Engineer: The target is the secretion system C-terminal sorting domain-containing protein from Flavipsychrobacter stenotrophus, possibly just one domain of it: MNDVTIIPNPAHNIISVQVTNSNTNGTVELINTIGQLVGKQAISSGTTSMDISALPTGLYIAVVHVNGAMVVKKVQKL

The starting binder is a nanobody: EVQLVESGGGLVQAGGSLGLSCSASGLVSSLIFTGWYRQAPGKQREFVARINGLGNANYADTVKGRFTISRDNAKNTVYLQMNSLKPEDTAVYYCSSLDNELRPYWGQGTLVTVSS

The two are predicted to dock like this:
């Protein structure tokens, strides 16, 4: 029910977090591989953009909380 | 294939301390993060703290300096020591973990009530 898509992936500067089944508030947290929070943003109206241009190249983990669920996606920063 | 069980919740006066435990069972060697989220009535679940397999701990700004996360590898248990508790810390505290395939696991939650 809670389909979450993060595009583009890999990404240079901006990622879009799309939640197809949410008209409610949620959050996305972006963490690095040691668990440090490097970005956090409220989710609104199905699509939210995050600016990641300042992040080093590497692997990140997006933790999306929506509708009482936690959805986790891998994000590759170029 | 991982089960998480919280314990230690209860009622405590403001300014007090409380320790929570999260015991993991099943394929625990696959877990890369274990930590705590909390949800107050009428609010969204929020991050509190997490710890990785190497002992690197990370905290929400609202709890830094007051809460400490730690782990006991022999017991597959993660602890949350909560000091200087405030009424705003009242919530159901959920243990959460993430495995190496990025699959999330949740415990059932333990209620913490901080009275003034």
């Amino acid at each position: 029910m809670n389909d979450v898509t993060i595009i583009p992936n890999p990404a240079h500067n901006i990622i879009s977090v799309q939640v197809t089944n949410s008209n409610t508030n949620g959050t996305v947290e972006l963490i690095n591989t040691i668990g440090q929070l490097v970005g956090k943003q409220a989710i609104s109206s199905g699509t939210t953009s995050m600016d990641i241009s300042a992040l080093p190249t590497g692997l990140y983990i997006a933790v999306v909380h929506v509708n009482g669920a936690m959805v986790v996606k891998k994000v590759q920063k170029l | 294939e991982v089960q998480l069980v919280e314990s230690g919740g209860g009622l405590v006066q403001a300014g007090g301390s409380l320790g929570l435990s999260c015991s993991a069972s099943g394929l625990v060697s696959s877990l890369i993060f274990t930590g705590w989220y909390r949800q107050a009535p009428g609010k969204q679940r929020e991050f509190v703290a997490r710890i990785n397999g190497l002992g690197n701990a990370n905290y929400a700004d609202t709890v830094k300096g007051r809460f400490t996360i730690s782990r006991d590898n022999a017991k597959n248990t993660v602890y949350l020591q909560m000091n200087s508790l405030k009424p705003e810390d009242t919530a159901v505290y959920y243990c959460s973990s993430l495995d190496n395939e990025l699959r999330p696991y949740w415990g059932q939650g333990t209620l913490v009530t901080v009275s003034s």

Where do they meet?

Analyst: On a largely hydrophobic strand surface and a neighbouring loop. Numbering is sequential along each chain, without an antibody scheme. The binder's CDR3 covers target Ile61, Met70, Val72 and Lys74, while CDR1 and CDR2 meet the stretch from Ile31 to Gln36. Framework Tyr37 and Trp106 touch target His65 and Met70, respectively. All structures and outcomes here are predictions, and real binding may differ.

Engineer: How does N58L in CDR2 fare?

Analyst: It is inferior to the start by the score. Asn58 hydrogen-bonds to the backbone of target Ile34 and Gly35. Leucine's side chain cannot, which may be why the variant has no reliable placement.

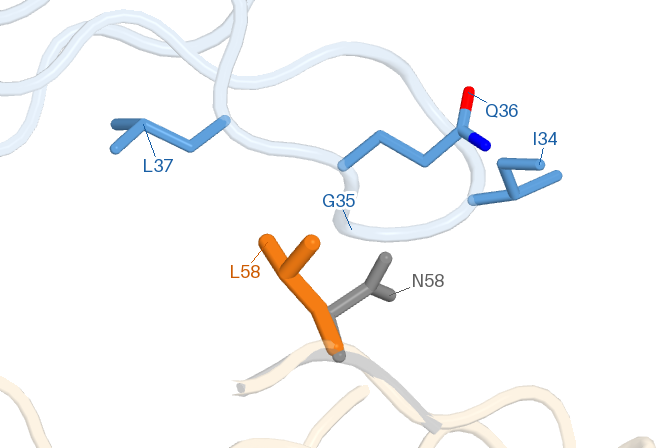
N58L overlaid on the earlier pose, with the old side chain gray, the new one orange and target Ile34 to Leu37 blue. Throughout, dashed lines are the polar contacts of just the one model drawn; the discussion ignores those that don't recur across predictions.

Engineer: And R50I, also in CDR2?

Analyst: Predicted binding is much weaker. Arg50 lies against target Ile31 and hydrogen-bonds to the Gly35 backbone. Isoleucine lacks both the reach and the donor groups, and the pose becomes uncertain.

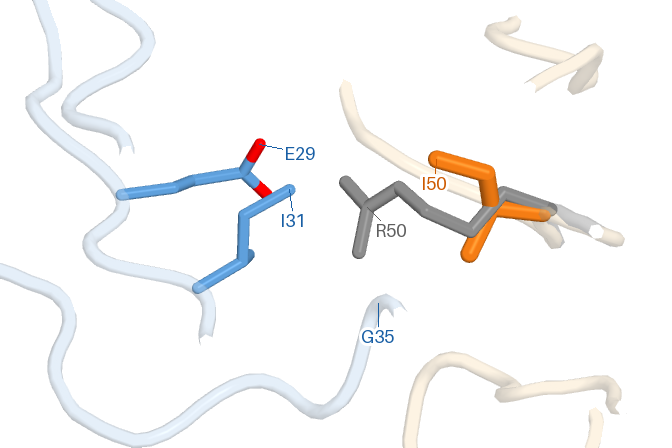
R50I overlaid on the earlier pose, near target Glu29, Ile31 and Gly35.

Engineer: What about L102F in CDR3?

Analyst: The score is about level. Leucine touches target Ile61, Val72 and Lys74. Phenylalanine loses Val72 and keeps the others, so the ring offers no evident advantage, and leucine stays.

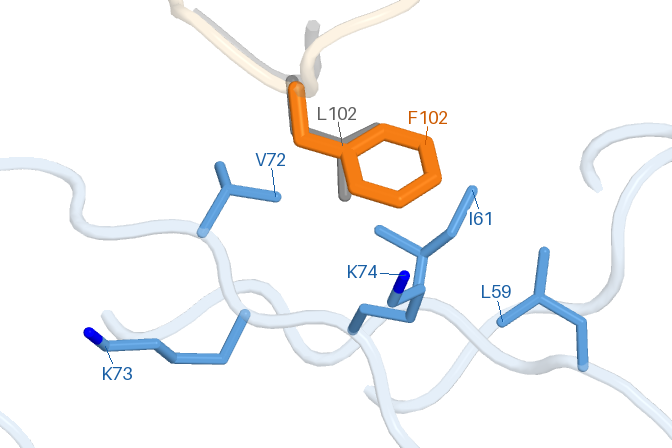
L102F beside target Ile61, Val72 and Lys74.

Engineer: What does N52W do in CDR2?

Analyst: It weakens predicted binding. Asn52 only grazes target Ile34, and with tryptophan the binder cannot be placed confidently. There may be too little room for an indole beside that loop.

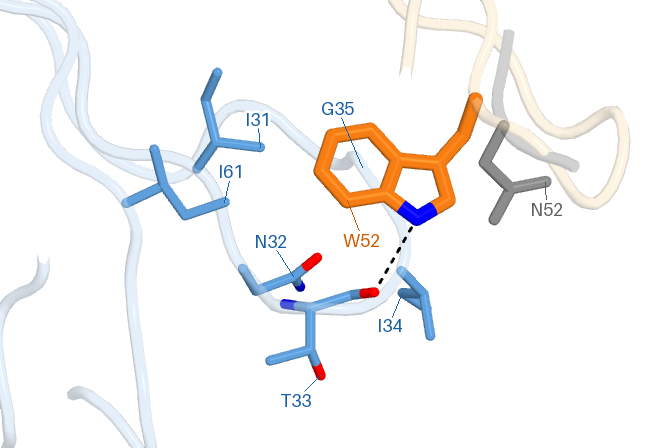
N52W with target Ile31 to Gly35 and Ile61.

Engineer: And R50Q?

Analyst: It is far inferior by the score. No dependable pose replaces arginine's contacts with target Ile31 and Gly35. Since both polar glutamine and hydrophobic isoleucine fall short, arginine's length or charge probably matters.

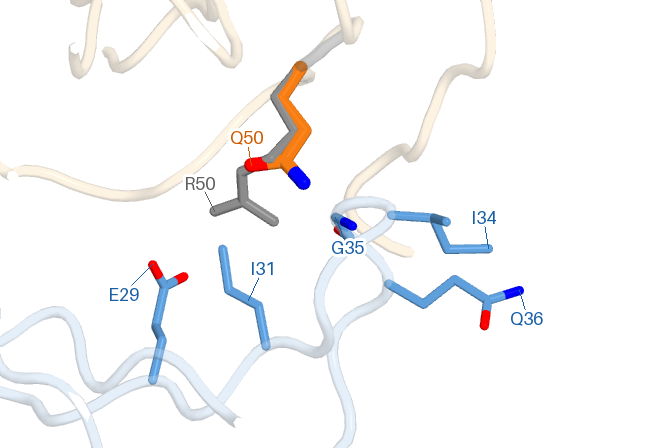
R50Q overlaid on the earlier pose, near target Glu29, Ile31 and Gly35.

Engineer: How about N56E in CDR2?

Analyst: Predicted binding is stronger, and this variant becomes the incumbent. Asn56 hardly reaches target Ile34, whereas the longer glutamate hydrogen-bonds to target Gln36. The pose also shifts. Binder Tyr37 gains a hydrogen bond to His65 and contact with Met70, binder Phe33 trades Ile34 and Gly35 for Val63, and binder Arg50 leaves Ile31. The benefit may come from both the glutamate's bond and this reseating.

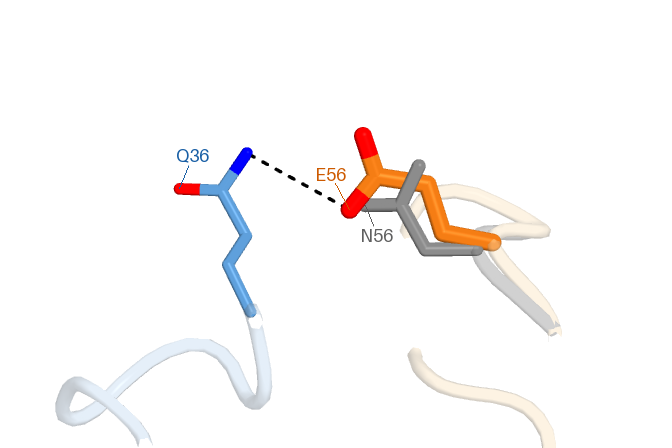
N56E near target Gln36, with the old binder overlaid on the new pose.

Engineer: With Glu56 in place, what does L98F do in CDR3?

Analyst: By the score, it is far inferior to the incumbent. Leu98 rests on target Val72, while the phenylalanine variant has no trustworthy pose. The space may not accommodate a rigid ring.

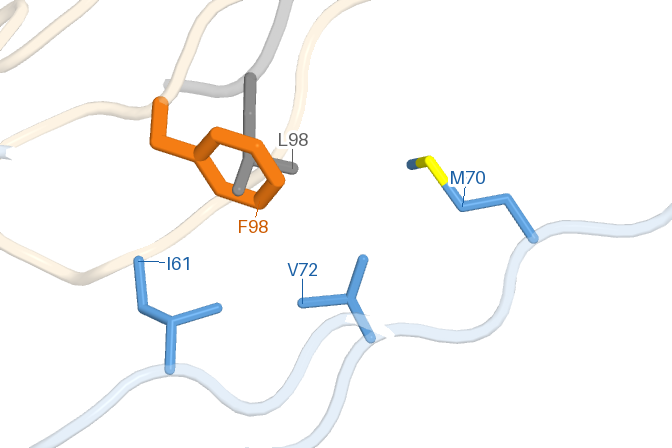
L98F among target Ile61, Met70 and Val72.

Engineer: And E101L in the same loop?

Analyst: Predicted binding is essentially unchanged. Neither side chain touches the target consistently, so the added hydrophobic surface presumably has nothing to cover. Glu101 remains.

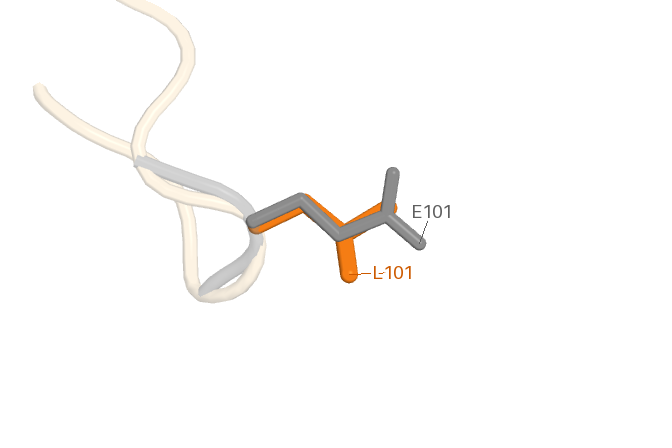
E101L, with no target residue near enough to draw.

Engineer: What happens with I32Q in CDR1?

Analyst: Predicted binding becomes far weaker. Ile32 lightly brushes target Ile31, Ile61 and the loop from Thr33 to Gly35, yet glutamine leaves the pose unresolved. Such faint contacts alone don't explain so large a loss.

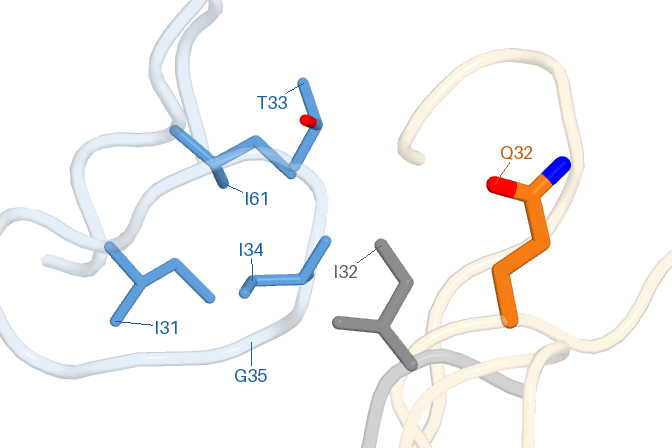
I32Q near target Ile31, Thr33 to Gly35, and Ile61.

Engineer: And I32H?

Analyst: It too is much inferior by the score, with those light contacts again giving way to an uncertain pose. Both replacements are more polar, so isoleucine may suit the hydrophobic surroundings or help shape CDR1.

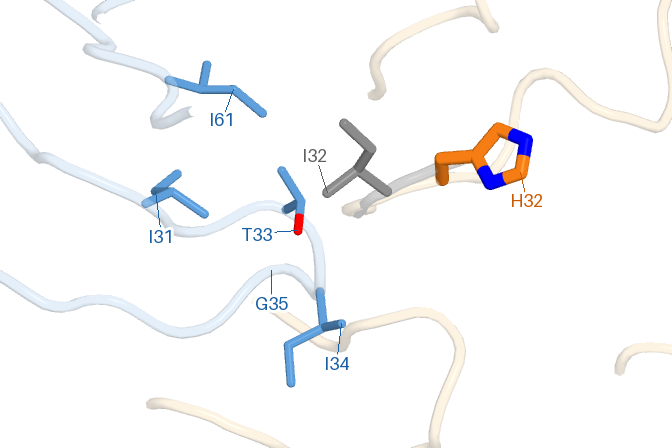
I32H near target Ile31, Thr33 to Gly35, and Ile61.

Engineer: What of L54A in CDR2?

Analyst: Expected binding is weaker. Leu54 leans against target Gln36, and alanine, apparently too short to span the gap, keeps no lasting contact.

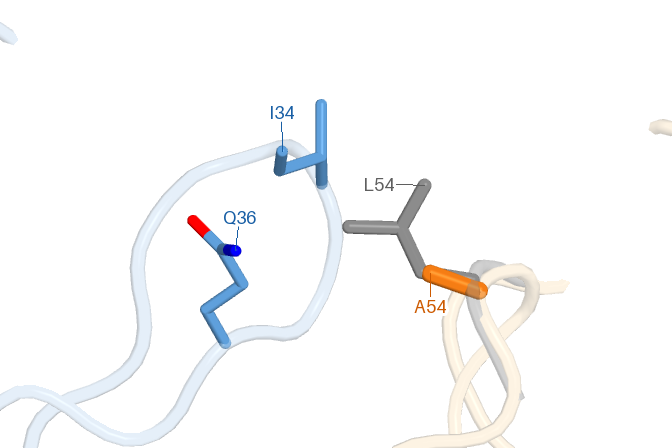
L54A beside target Ile34 and Gln36.

Engineer: How does L102T compare?

Analyst: It roughly ties with the incumbent, which stays. Threonine keeps leucine's contacts with target Ile61, Val72 and Lys74, suggesting that a smaller, partly polar side chain suffices.

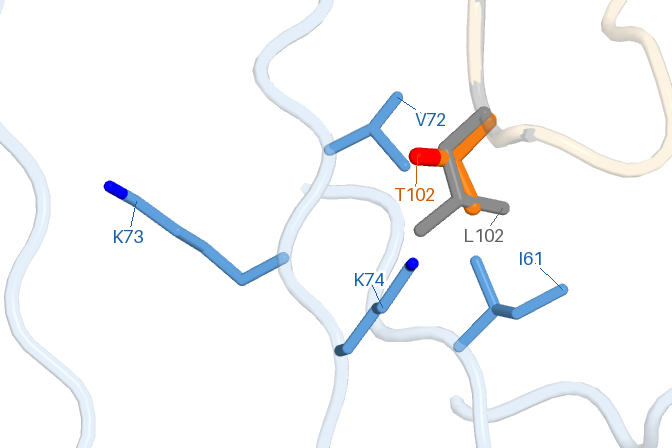
L102T with target Ile61 and Val72 to Lys74.

Engineer: And L102D?

Analyst: That substitution is inferior by the score. Aspartate retains target Val72 and Lys74 but loses Ile61, and no salt bridge to the lysine appears. Placing a charge against this hydrophobic patch probably costs more than it returns.

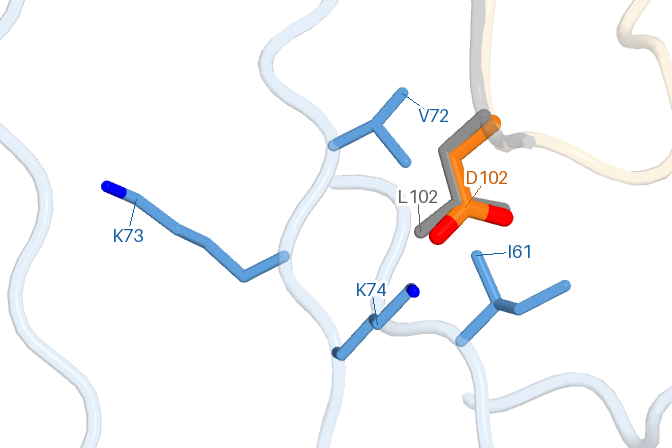
L102D with target Ile61 and Val72 to Lys74.

Engineer: What about S96A, at the base of CDR3?

Analyst: It is superior by the score and is carried forward. Ser96 just skims target Met70. Alanine has no persistent target contact, but binder Phe33 now reaches Met70, so removing the hydroxyl may help indirectly by letting neighbours settle.

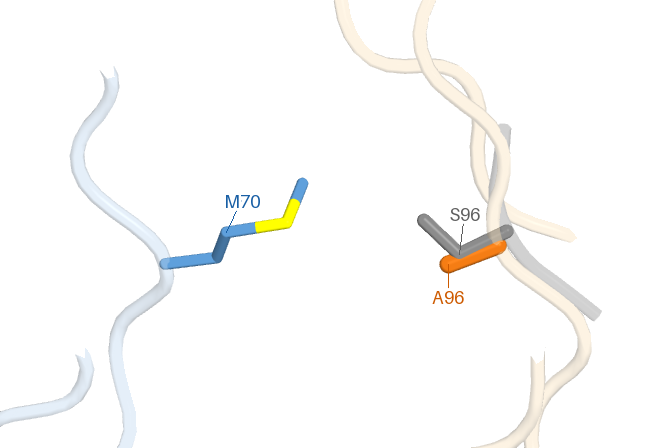
S96A near target Met70.

Engineer: On that background, what does L54F do?

Analyst: Predicted binding is much weaker. Phenylalanine contacts target Ile34 in place of Gln36. Alanine also gives up Gln36, which suggests that leucine's fit there matters, and the ring may additionally disturb how the loops meet.

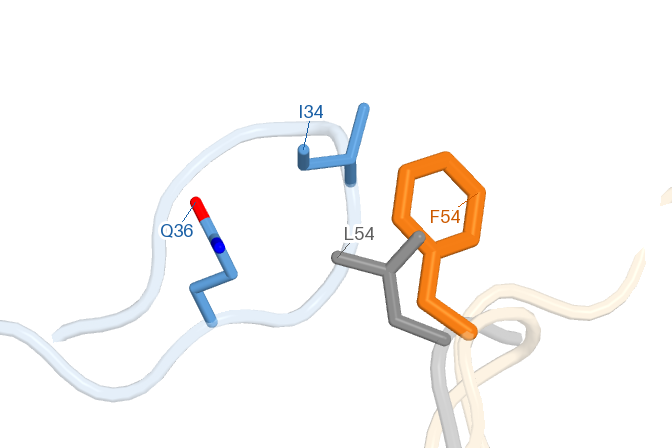
L54F beside target Ile34 and Gln36.

Engineer: And L98Y in CDR3?

Analyst: The variant is far inferior by the score. Leucine's contact with target Val72 gives way to an unreliable pose, as with phenylalanine, strengthening the inference that aromatic rings fit poorly here.

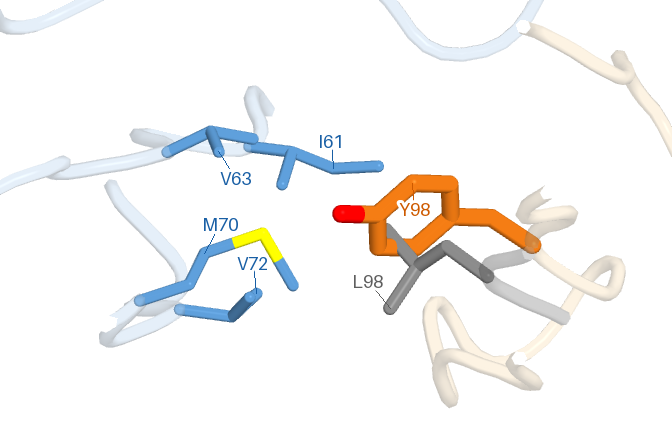
L98Y among target Ile61, Val63, Met70 and Val72.

Engineer: How does P104I fare in CDR3?

Analyst: It gives stronger predicted binding and becomes the incumbent. Pro104 by now has only marginal contact with target Met70, whereas isoleucine sits against both Met70 and Val72. Its branched hydrocarbon plausibly covers this strand surface better.

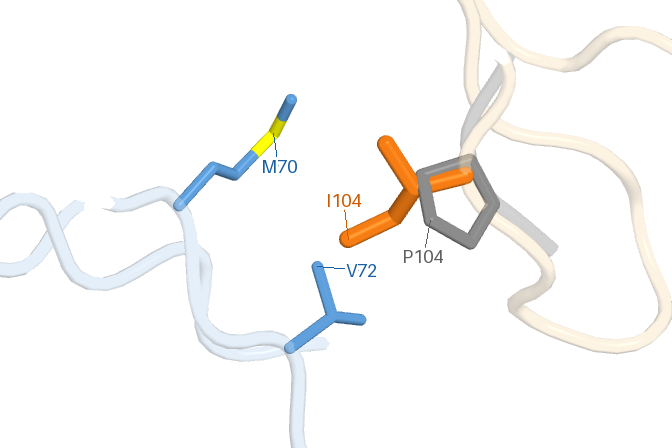
P104I beside target Met70 and Val72.

Engineer: And I104L?

Analyst: Predicted binding is weaker. Leucine keeps target Met70 but loses Val72. The side chains are isomers, so the position of the branch seems to matter.

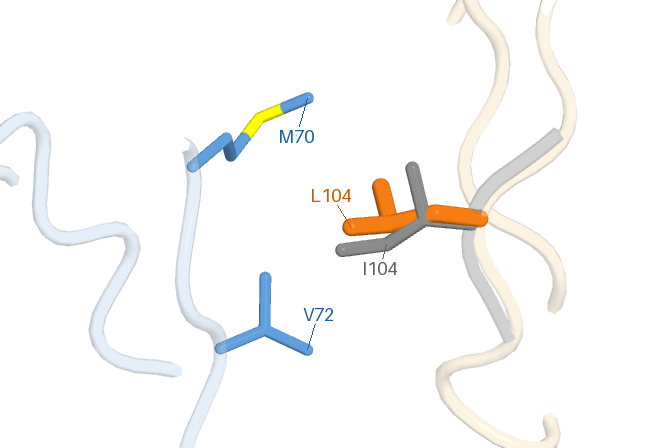
I104L beside target Met70 and Val72.

Engineer: Which design is best overall?

Analyst: The one carrying N56E, S96A and P104I, which is far superior to the start by the score and has a confidently predicted interface: EVQLVESGGGLVQAGGSLGLSCSASGLVSSLIFTGWYRQAPGKQREFVARINGLGEANYADTVKGRFTISRDNAKNTVYLQMNSLKPEDTAVYYCASLDNELRIYWGQGTLVTVSS

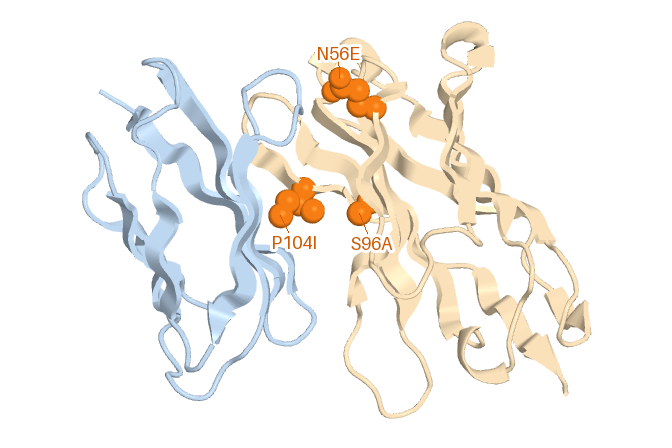
The final complex, with the target pale blue, the binder pale orange and the side chains from N56E, S96A and P104I as orange spheres.

Engineer: So what does this target want from a binder?

Analyst: On its strands, the predictions favor well-fitted hydrophobic side chains: binder Leu98 against Val72, Ile104 across Met70 and Val72, and Phe33, Tyr37 and Trp106 around Met70. Alanine is preferred to serine at binder position 96, while 102 accepts leucine, phenylalanine or threonine.

Around the target's Gly35 loop, they favor polar partners with enough reach. In the final model, binder Glu56 hydrogen-bonds to Gln36 with Leu54 alongside, binder Asn52 bonds to the Gly35 backbone, and binder Arg50 forms a salt bridge with Glu29. The binder's Ile32 and Asn58 are also worth keeping, although Asn58 now rests against target Leu37.

The predictions argue against aromatic rings at binder positions 52, 54 and 98, shortening Arg50 or Leu54, polar replacements for Ile32, aspartate at 102 and leucine at 104.